# Shaping a nanobody interface against a Gordonia VbhA domain protein

The surface covered by the binder was formed by helices and the short loops adjoining them, and it offered a mixture of acidic side chains, nonpolar patches and exposed backbone. It belonged to an antitoxin VbhA domain-containing protein from Gordonia, of which the sequence below may represent one domain.

Target: MSLTFEQQHADLLDRLNPAERRAVSQSFANGILEGWTPTRSDVELLVRHTLGELTEDEYRAQVIAAAAARHR

Starting nanobody: QVQLAESGGGLVQPGGSLRLSCSASGGIDSLGRMGWYRQAPGKQRELVASIIGGIIAFTNYADSVKGRFTISRDNVEKRVYLEMNNLKPEDTAVYYCNARKGGVEYWGQGTQVTVSS

A model of the two together, with the target as the first chain:
Amino acid sequence: MSLTFEQQHADLLDRLNPAERRAVSQSFANGILEGWTPTRSDVELLVRHTLGELTEDEYRAQVIAAAAARHR
Amino acid sequence: QVQLAESGGGLVQPGGSLRLSCSASGGIDSLGRMGWYRQAPGKQRELVASIIGGIIAFTNYADSVKGRFTISRDNVEKRVYLEMNNLKPEDTAVYYCNARKGGVEYWGQGTQVTVSS
């Protein structure tokens, strides 16, 4: 039985309340339908941003770094 | 300490439109999820819309408001907006702005929206 997105990243998603968990999961589901394959780092980054643990500069820098890593 | 202030509520006829605004102050450089909840008399508070992320933002809506409401955010001023179109009597509620910082949830005091003929 293959794991669902929520099962694969349960440890990260457990930090969110139920409404936030649904919102984050829906956001990735939309990207997956458009051909995006999210990494654990992508999920962790969005979870930390959702919780307000990053400044906007930190979040932007890490999003850009993750995107750059995909093109190497 | 984050402080949230809502504005834009009021009385409107069915089919009308309103635009709610929420301004944030106090340590806003690391605000995370922002959004709108509402609570009608005798009902539980429910999520209306949320926005997460920064440059690439993700929006989510309650099924009852999809296609009618739009959440947006001004990243510079850290304001969040809710454009409400085609309002219905069941949209009558107190609307609360909500935001996360450092894992903590902050709430505004709420703004009344009343949809009545």
């Amino acid at each position: 039985m293959s794991l669902t997105f929520e099962q694969q990243h349960a440890d990260l998603l457990d930090r969110l309340n139920p409404a936030e968990r649904r919102a984050v999961s829906q956001s990735f589901a939309n990207g997956i339908l458009e051909g995006w394959t999210p990494t654990r780092s992508d999920v962790e980054l969005l979870v930390r941003h959702t919780l307000g643990e990053l400044t906007e500069d930190e979040y932007r820098a890490q999003v850009i770094a993750a995107a750059a890593a995909r093109h190497r | 300490q984050v402080q949230l202030a809502e504005s834009g509520g009021g009385l409107v006829q069915p089919g009308g439109s309103l635009r709610l605004s929420c301004s944030a102050s106090g340590g806003i450089d690391s605000l995370g999820r922002m959004g709108w909840y509402r609570q009608a008399p005798g009902k539980q508070r429910e999520l209306v819309a949320s926005i997460i992320g920064g440059i690439i933002a993700f929006t989510n809506y309650a099924d009852s408001v999809k296609g009618r409401f739009t959440i947006s955010r001004d990243n510079v001023e850290k304001r969040v907006y809710l454009e409400m179109n085609n309002l219905k009597p069941e949209d009558t509620a107190v609307y609360y702005c909500n935001a996360r910082k450092g894992g903590v949830e902050y709430w505004g005091q709420g703004t009344q929206v009343t949809v009545s003929s």

All structures and binding outcomes were computed from a model of the interface, and none was measured. Residues are numbered sequentially along each chain, not by an antibody scheme, and belong to the binder unless marked as the target's.

In the starting model, R33 in CDR1 and R100 in CDR3 formed salt bridges with target E20. Both loops also made backbone hydrogen bonds to the target segment from T50 to G52, while CDR2 lay against target S27, L46, T50 and R60. Each step altered the best design so far, called the working design, and was compared with it.

## 1. G32A and F58G

The G32A/F58G mutant was predicted to bind less avidly than the starting design and was set aside. G32 in CDR1 had grazed target H49, T50 and G52, while F58 in CDR2 had rested against target S27 and L46. The variant could not be placed reliably, so crowding at position 32 and loss of the aromatic ring both remained possible causes.

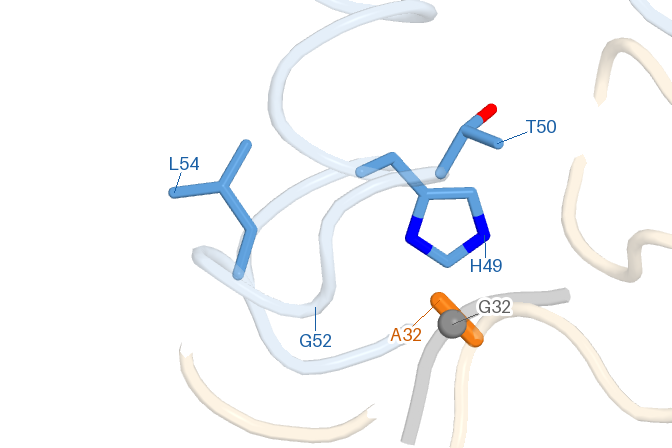
G32A near target H49, T50, G52 and L54, with the old side chain in gray, the new one in orange and target residues in blue. Here and below, any dashes link polar atoms that lie close in one sampled model; the discussion ignores those that don't recur across predictions.

## 2. G32P, R33I, G102S and G103N

In the model, this mutant looked like a setback, and it was dropped. R33 had paired with target E20, and the two CDR3 glycines had bonded to the target backbone at L51 and G52. No dependable complex emerged. Isoleucine cannot form a salt bridge, and replacing three glycines may have restricted the loops.

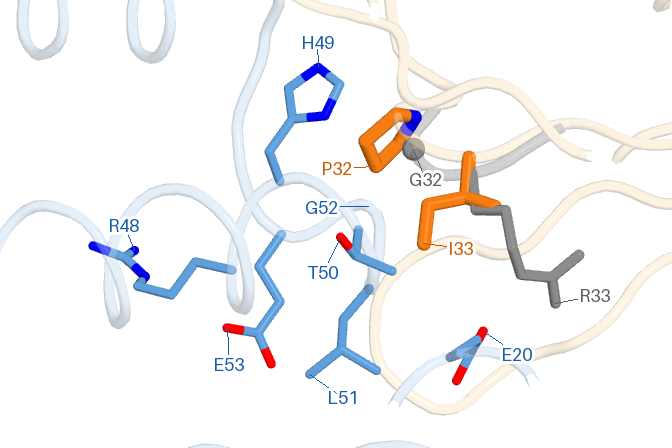
R33I and G32P laid onto the earlier design's pose, near target E20 and R48 to E53.

## 3. G32S, R33Q, G53H and K101Q

The binder bearing these substitutions was predicted to underperform the working design and was not kept. G32, G53 in CDR2 and K101 in CDR3 had made only glancing contacts, whereas R33 had supplied a charge opposite target E20. Neutralizing that charge or adding bulk at the glycines may have hurt, but the variant's placement was too uncertain to tell.

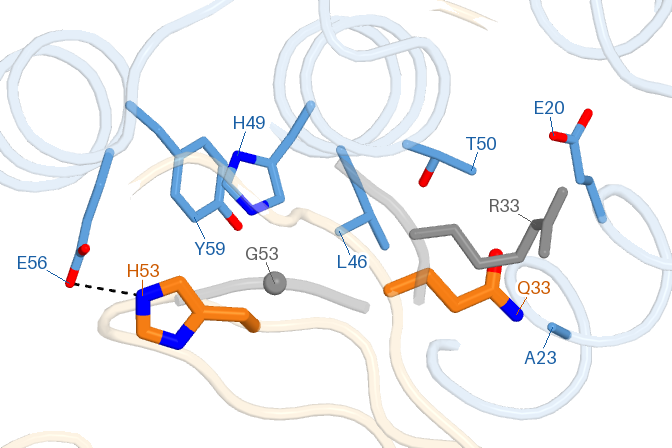
R33Q and G53H near target E20, H49, T50 and Y59.

## 4. G32Q and F58M

The computed verdict on G32Q with F58M was a large loss, and the working design stood. No reliable binding arrangement was found. Methionine retained nonpolar character where F58 had met target S27 and L46, so suspicion fell on the long glutamine, introduced where glycine had lain close to target H49 and T50.

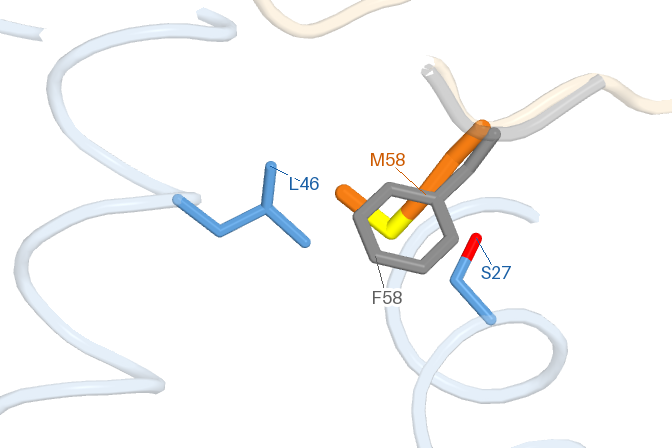
F58M laid onto the earlier design's pose, beside target S27 and L46.

## 5. R33D, G53S, F58N and G102R

The predicted effect of these substitutions was to reduce binding sharply, and they were discarded. R33D put a negative charge where arginine had paired with target E20, making repulsion plausible. However, the F58 ring and two interface glycines were also lost, and there was no trustworthy structure to separate these effects.

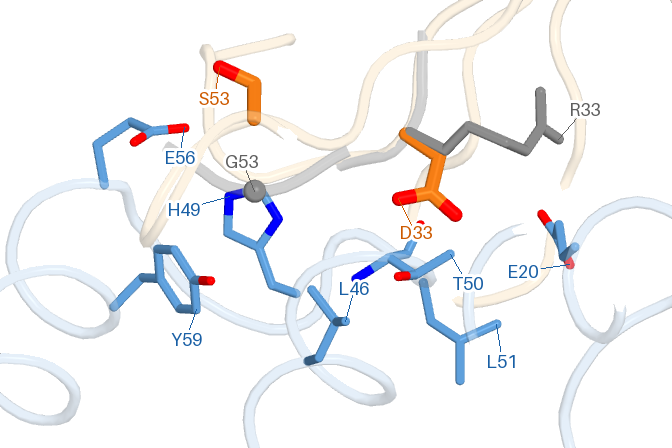
R33D and G53S laid onto the earlier design's pose, near target E20, H49, T50 and Y59.

## 6. G53P and F58H

The model suggested that G53P with F58H enhanced recognition of the target, and both entered the working design. Where G53 had only brushed target H49 and Y59, P53 made a backbone hydrogen bond to that histidine. H58 stayed against target S27 and added a hydrogen bond to it, although contact with target L46 was lost.

Proline may have steadied CDR2, and a polar ring plausibly suited the serine hydroxyl. The gain came even though D29 and E105 now lay near like charges, at target E56 and E20 respectively.

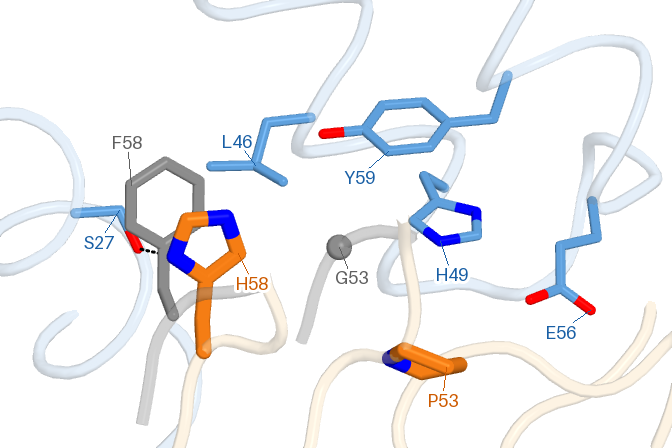
F58H and G53P near target S27, L46 and H49.

## 7. R33S and I52Y

The R33S/I52Y mutant was expected to bind more avidly and became the working design. S33 replaced the salt bridge to target E20 with a hydrogen bond and kept the backbone bond to target T50. In CDR2, I52 had leaned on target T50, whereas Y52 lay against target E20 and A23 and hydrogen-bonded to the backbone of target A19.

Elsewhere, P53 traded its bond to target H49 for packing, E105 bonded to target N17, and I55 left target R60. The charge at position 33 was thus dispensable, at least alongside tyrosine.

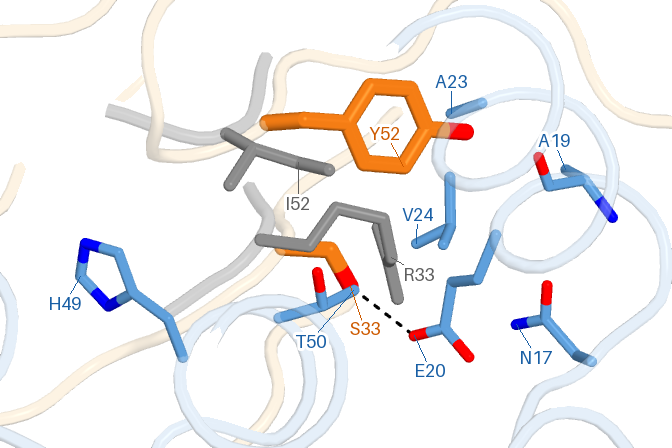
I52Y and R33S near target A19, E20, A23 and T50.

## 8. G54A, H58D and K101I

This mutant looked like an improvement in the model, and all three substitutions were carried forward. Their own contacts explained little. Position 54 shifted its faint contact from target H49 to target E56, and position 101 still only skimmed target L51 and G52. H58 had by now lost steady contact, and D58 made none. The benefit may have been indirect, since I56 in CDR2 newly settled against target A23 and L46.

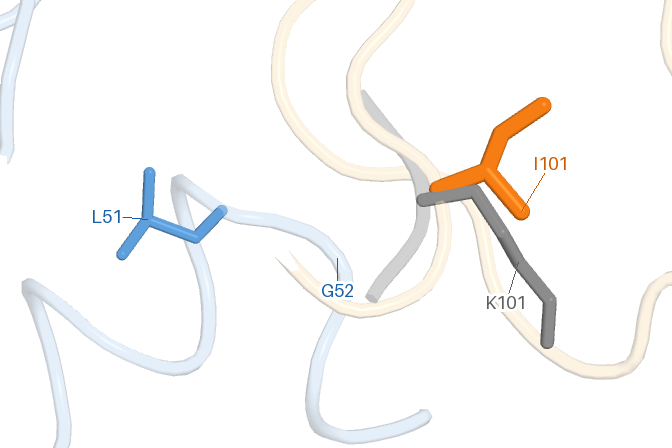
K101I beside target L51 and G52.

## 9. Y52V, P53G, A57V and G102R

The binder bearing these substitutions underperformed in the prediction and was dropped. V52 touched target A23 and T50 but lacked the bond to target A19. G53 loosened the contact with target H49, and I56 lost its packing. Because V57 made no steady contact and R102 kept the backbone bond to target G52, positions 52 and 53 seemed the likelier causes.

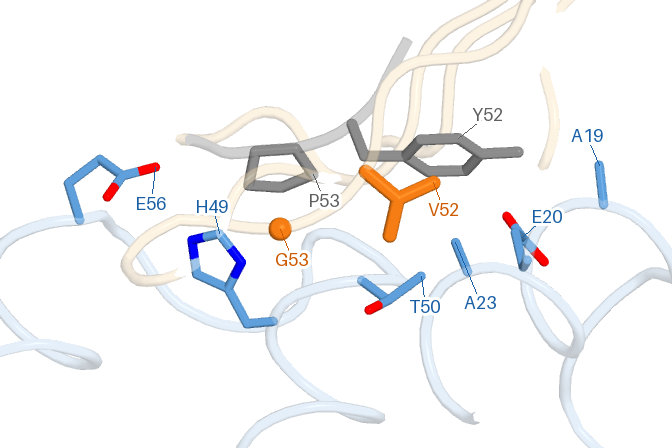
Y52V and P53G near target A19, E20, A23, H49 and T50.

## 10. Y52F and A57E

For Y52F with A57E, the computed verdict was a large loss, and neither was kept. The variant could not be positioned with confidence. Phenylalanine lacks the hydroxyl through which Y52 presumably bonded to target A19. Although A57 had made no steady contact, a new negative charge there could also have disturbed the interface.

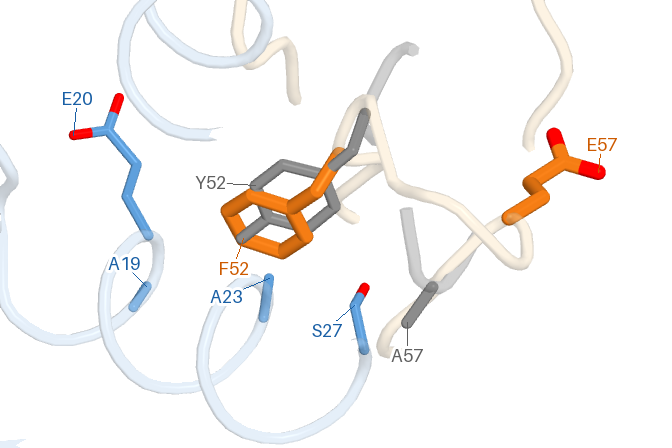
Y52F and A57E near target A19, E20, A23 and S27.

## 11. G102E and G103R

Together, G102E and G103R reduced predicted binding, leaving the working design unchanged. R103 kept the backbone bond to target L51 and added packing and a salt bridge with target E53. E102, however, lost the backbone bond to target G52. The new side-chain contacts apparently did not make up for the disturbance to CDR3.

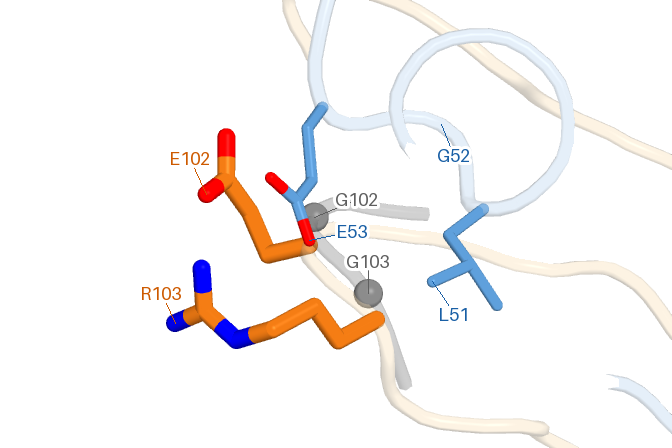
G103R and G102E beside target L51, G52 and E53.

## 12. D29T and S33N

The model suggested that these CDR1 substitutions hindered recognition, and they were set aside. The contacts did not explain why. T29 grazed target T55 as D29 had, and N33 reproduced the bonds of serine to target E20 and T50.

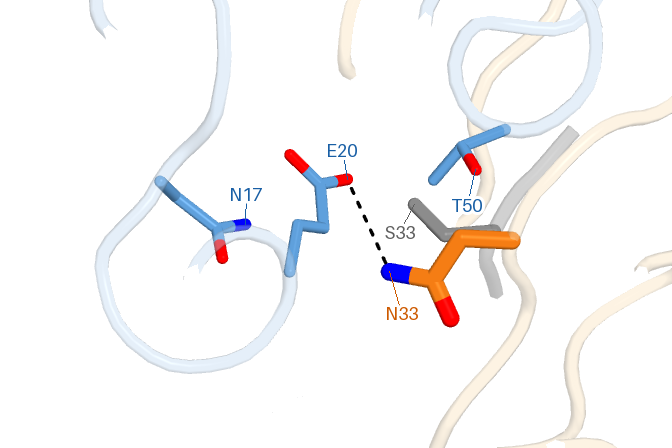
S33N near target N17, E20 and T50.

## 13. L31I, I55S, A57P and D58H

This mutant was predicted to bind more avidly and became the working design. S55 kept the contact of isoleucine with target Y59 and added backbone and side-chain hydrogen bonds to target E56. H58 lay against target Q26 and S27, where aspartate had found no steady partner, and S30 gained a bond to the backbone of target L54.

I31 still only brushed target G52, and P57 made no steady contact, though it may have stiffened CDR2. A small hydroxyl donor beside a carboxylate was a plausible advantage, but no substitution was tested alone.

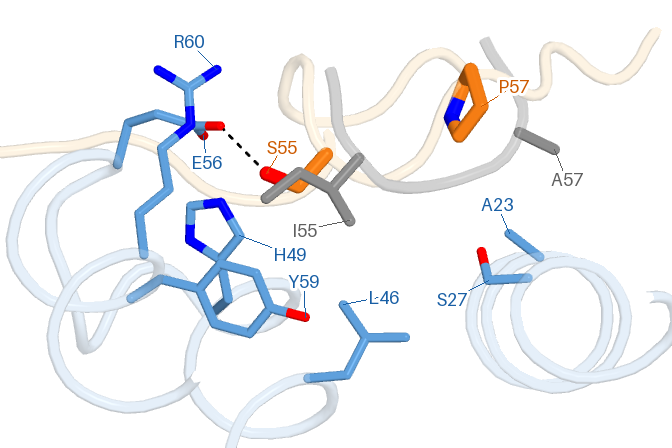
I55S and A57P near target S27, L46, E56 and Y59.

## 14. S30Q and I56T

In the model, the S30Q/I56T mutant looked about even with the working design and was not adopted. Q30 lay against target L54 and T55 without the hydrogen bonds that serine had made to the target backbone. T56 exchanged packing against target A23, L46 and T50 for a backbone bond to target S27, and S55 lost its contacts. These losses did not readily account for a neutral result.

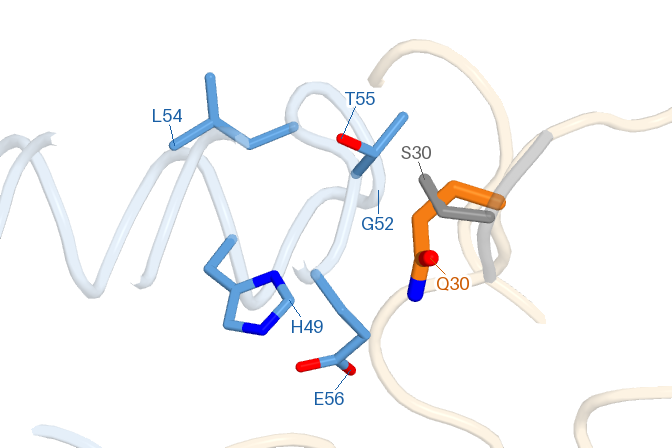
S30Q near target G52, L54, T55 and E56.

## 15. G32T and R100H

The binder bearing G32T and R100H was predicted to underperform by a wide margin and was discarded. R100 had packed against target E20 and L51 and supplied the remaining salt bridge, which the shorter, mostly neutral histidine was unlikely to reproduce. Branched threonine may also have crowded target H49 to G52. With no credible complex, neither explanation could be confirmed.

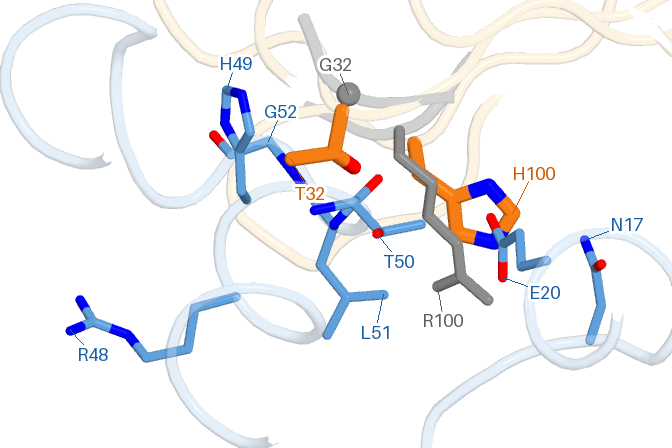
R100H and G32T laid onto the earlier design's pose, near target E20 and H49 to G52.

## 16. S30Q and Y52I

The predicted verdict on S30Q with Y52I was a loss, and the working design stood. Q30 bonded to the target backbone at E56 instead of G52 and L54. I52 lost the bond to target A19 and took up contact with target A23 and L46, which I56 relinquished. Since S30Q had been tolerated alongside I56T, removal of the tyrosine was the likelier cause.

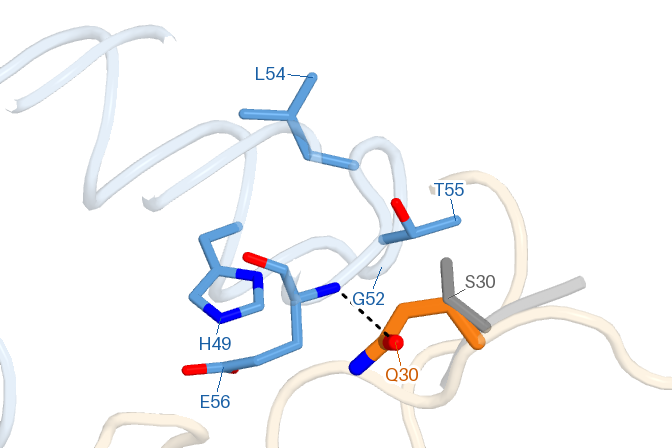
S30Q beside target G52, L54, T55 and E56.

## 17. S30A and I31L

S30A and I31L left predicted binding essentially as it was and were not carried forward. A30 rested against target L54 and T55 without the hydrogen bonds of serine, while L31 skimmed target G52 as isoleucine had. Those bonds therefore appeared to contribute little.

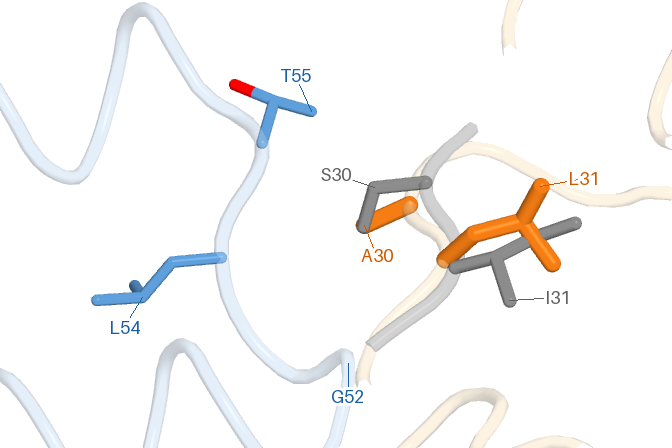
S30A and I31L near target G52, L54 and T55.

## The resulting design

The best design was that of step 13, which carried L31I, R33S, I52Y, G53P, G54A, I55S, A57P, F58H and K101I. It was predicted to bind far better than the starting nanobody, with moderate confidence in its modelled interface.

Final nanobody: QVQLAESGGGLVQPGGSLRLSCSASGGIDSIGSMGWYRQAPGKQRELVASIYPASIPHTNYADSVKGRFTISRDNVEKRVYLEMNNLKPEDTAVYYCNARIGGVEYWGQGTQVTVSS

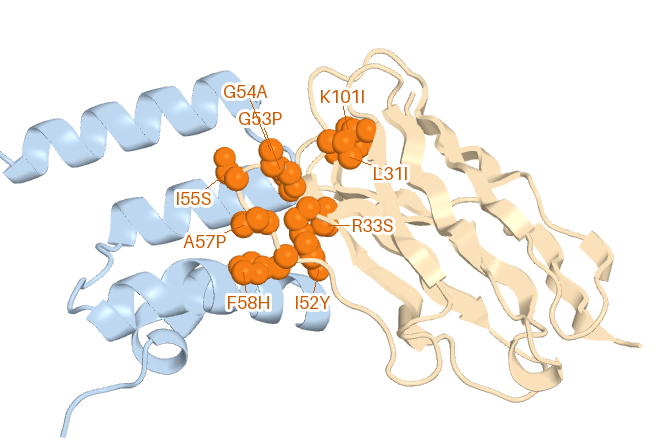
The whole final complex, with the target in pale blue, the binder in pale orange and side chains that differ from the start as orange spheres.

## What the target wants from a binder

The predictions favored a CDR2 that combined packing with hydrogen bonds. The clearest preference was for tyrosine at position 52, whose ring and hydroxyl could engage target A19, E20 and A23 together. It was accompanied by proline at 53 against target H49, a small hydroxyl at 55 beside target E56, and histidine at 58 against target Q26 and S27. Nonpolar I56 covered target A23, L46 and T50, although a variant with threonine did about as well.

Around target E20, the favored arrangement was a long, positive arginine at position 100 and a small, polar serine at 33. The target backbone from T50 to G52 was held by the backbones of S33, G102 and G103, while E105 bonded to target N17. Positions 30 and 31 appeared tolerant.

The predictions argued against enlarging G32, replacing Y52, altering G102 or G103, or placing an acid at position 33. Every variant with such a substitution fared worse, although each also carried other changes, so these cautions remain inferences.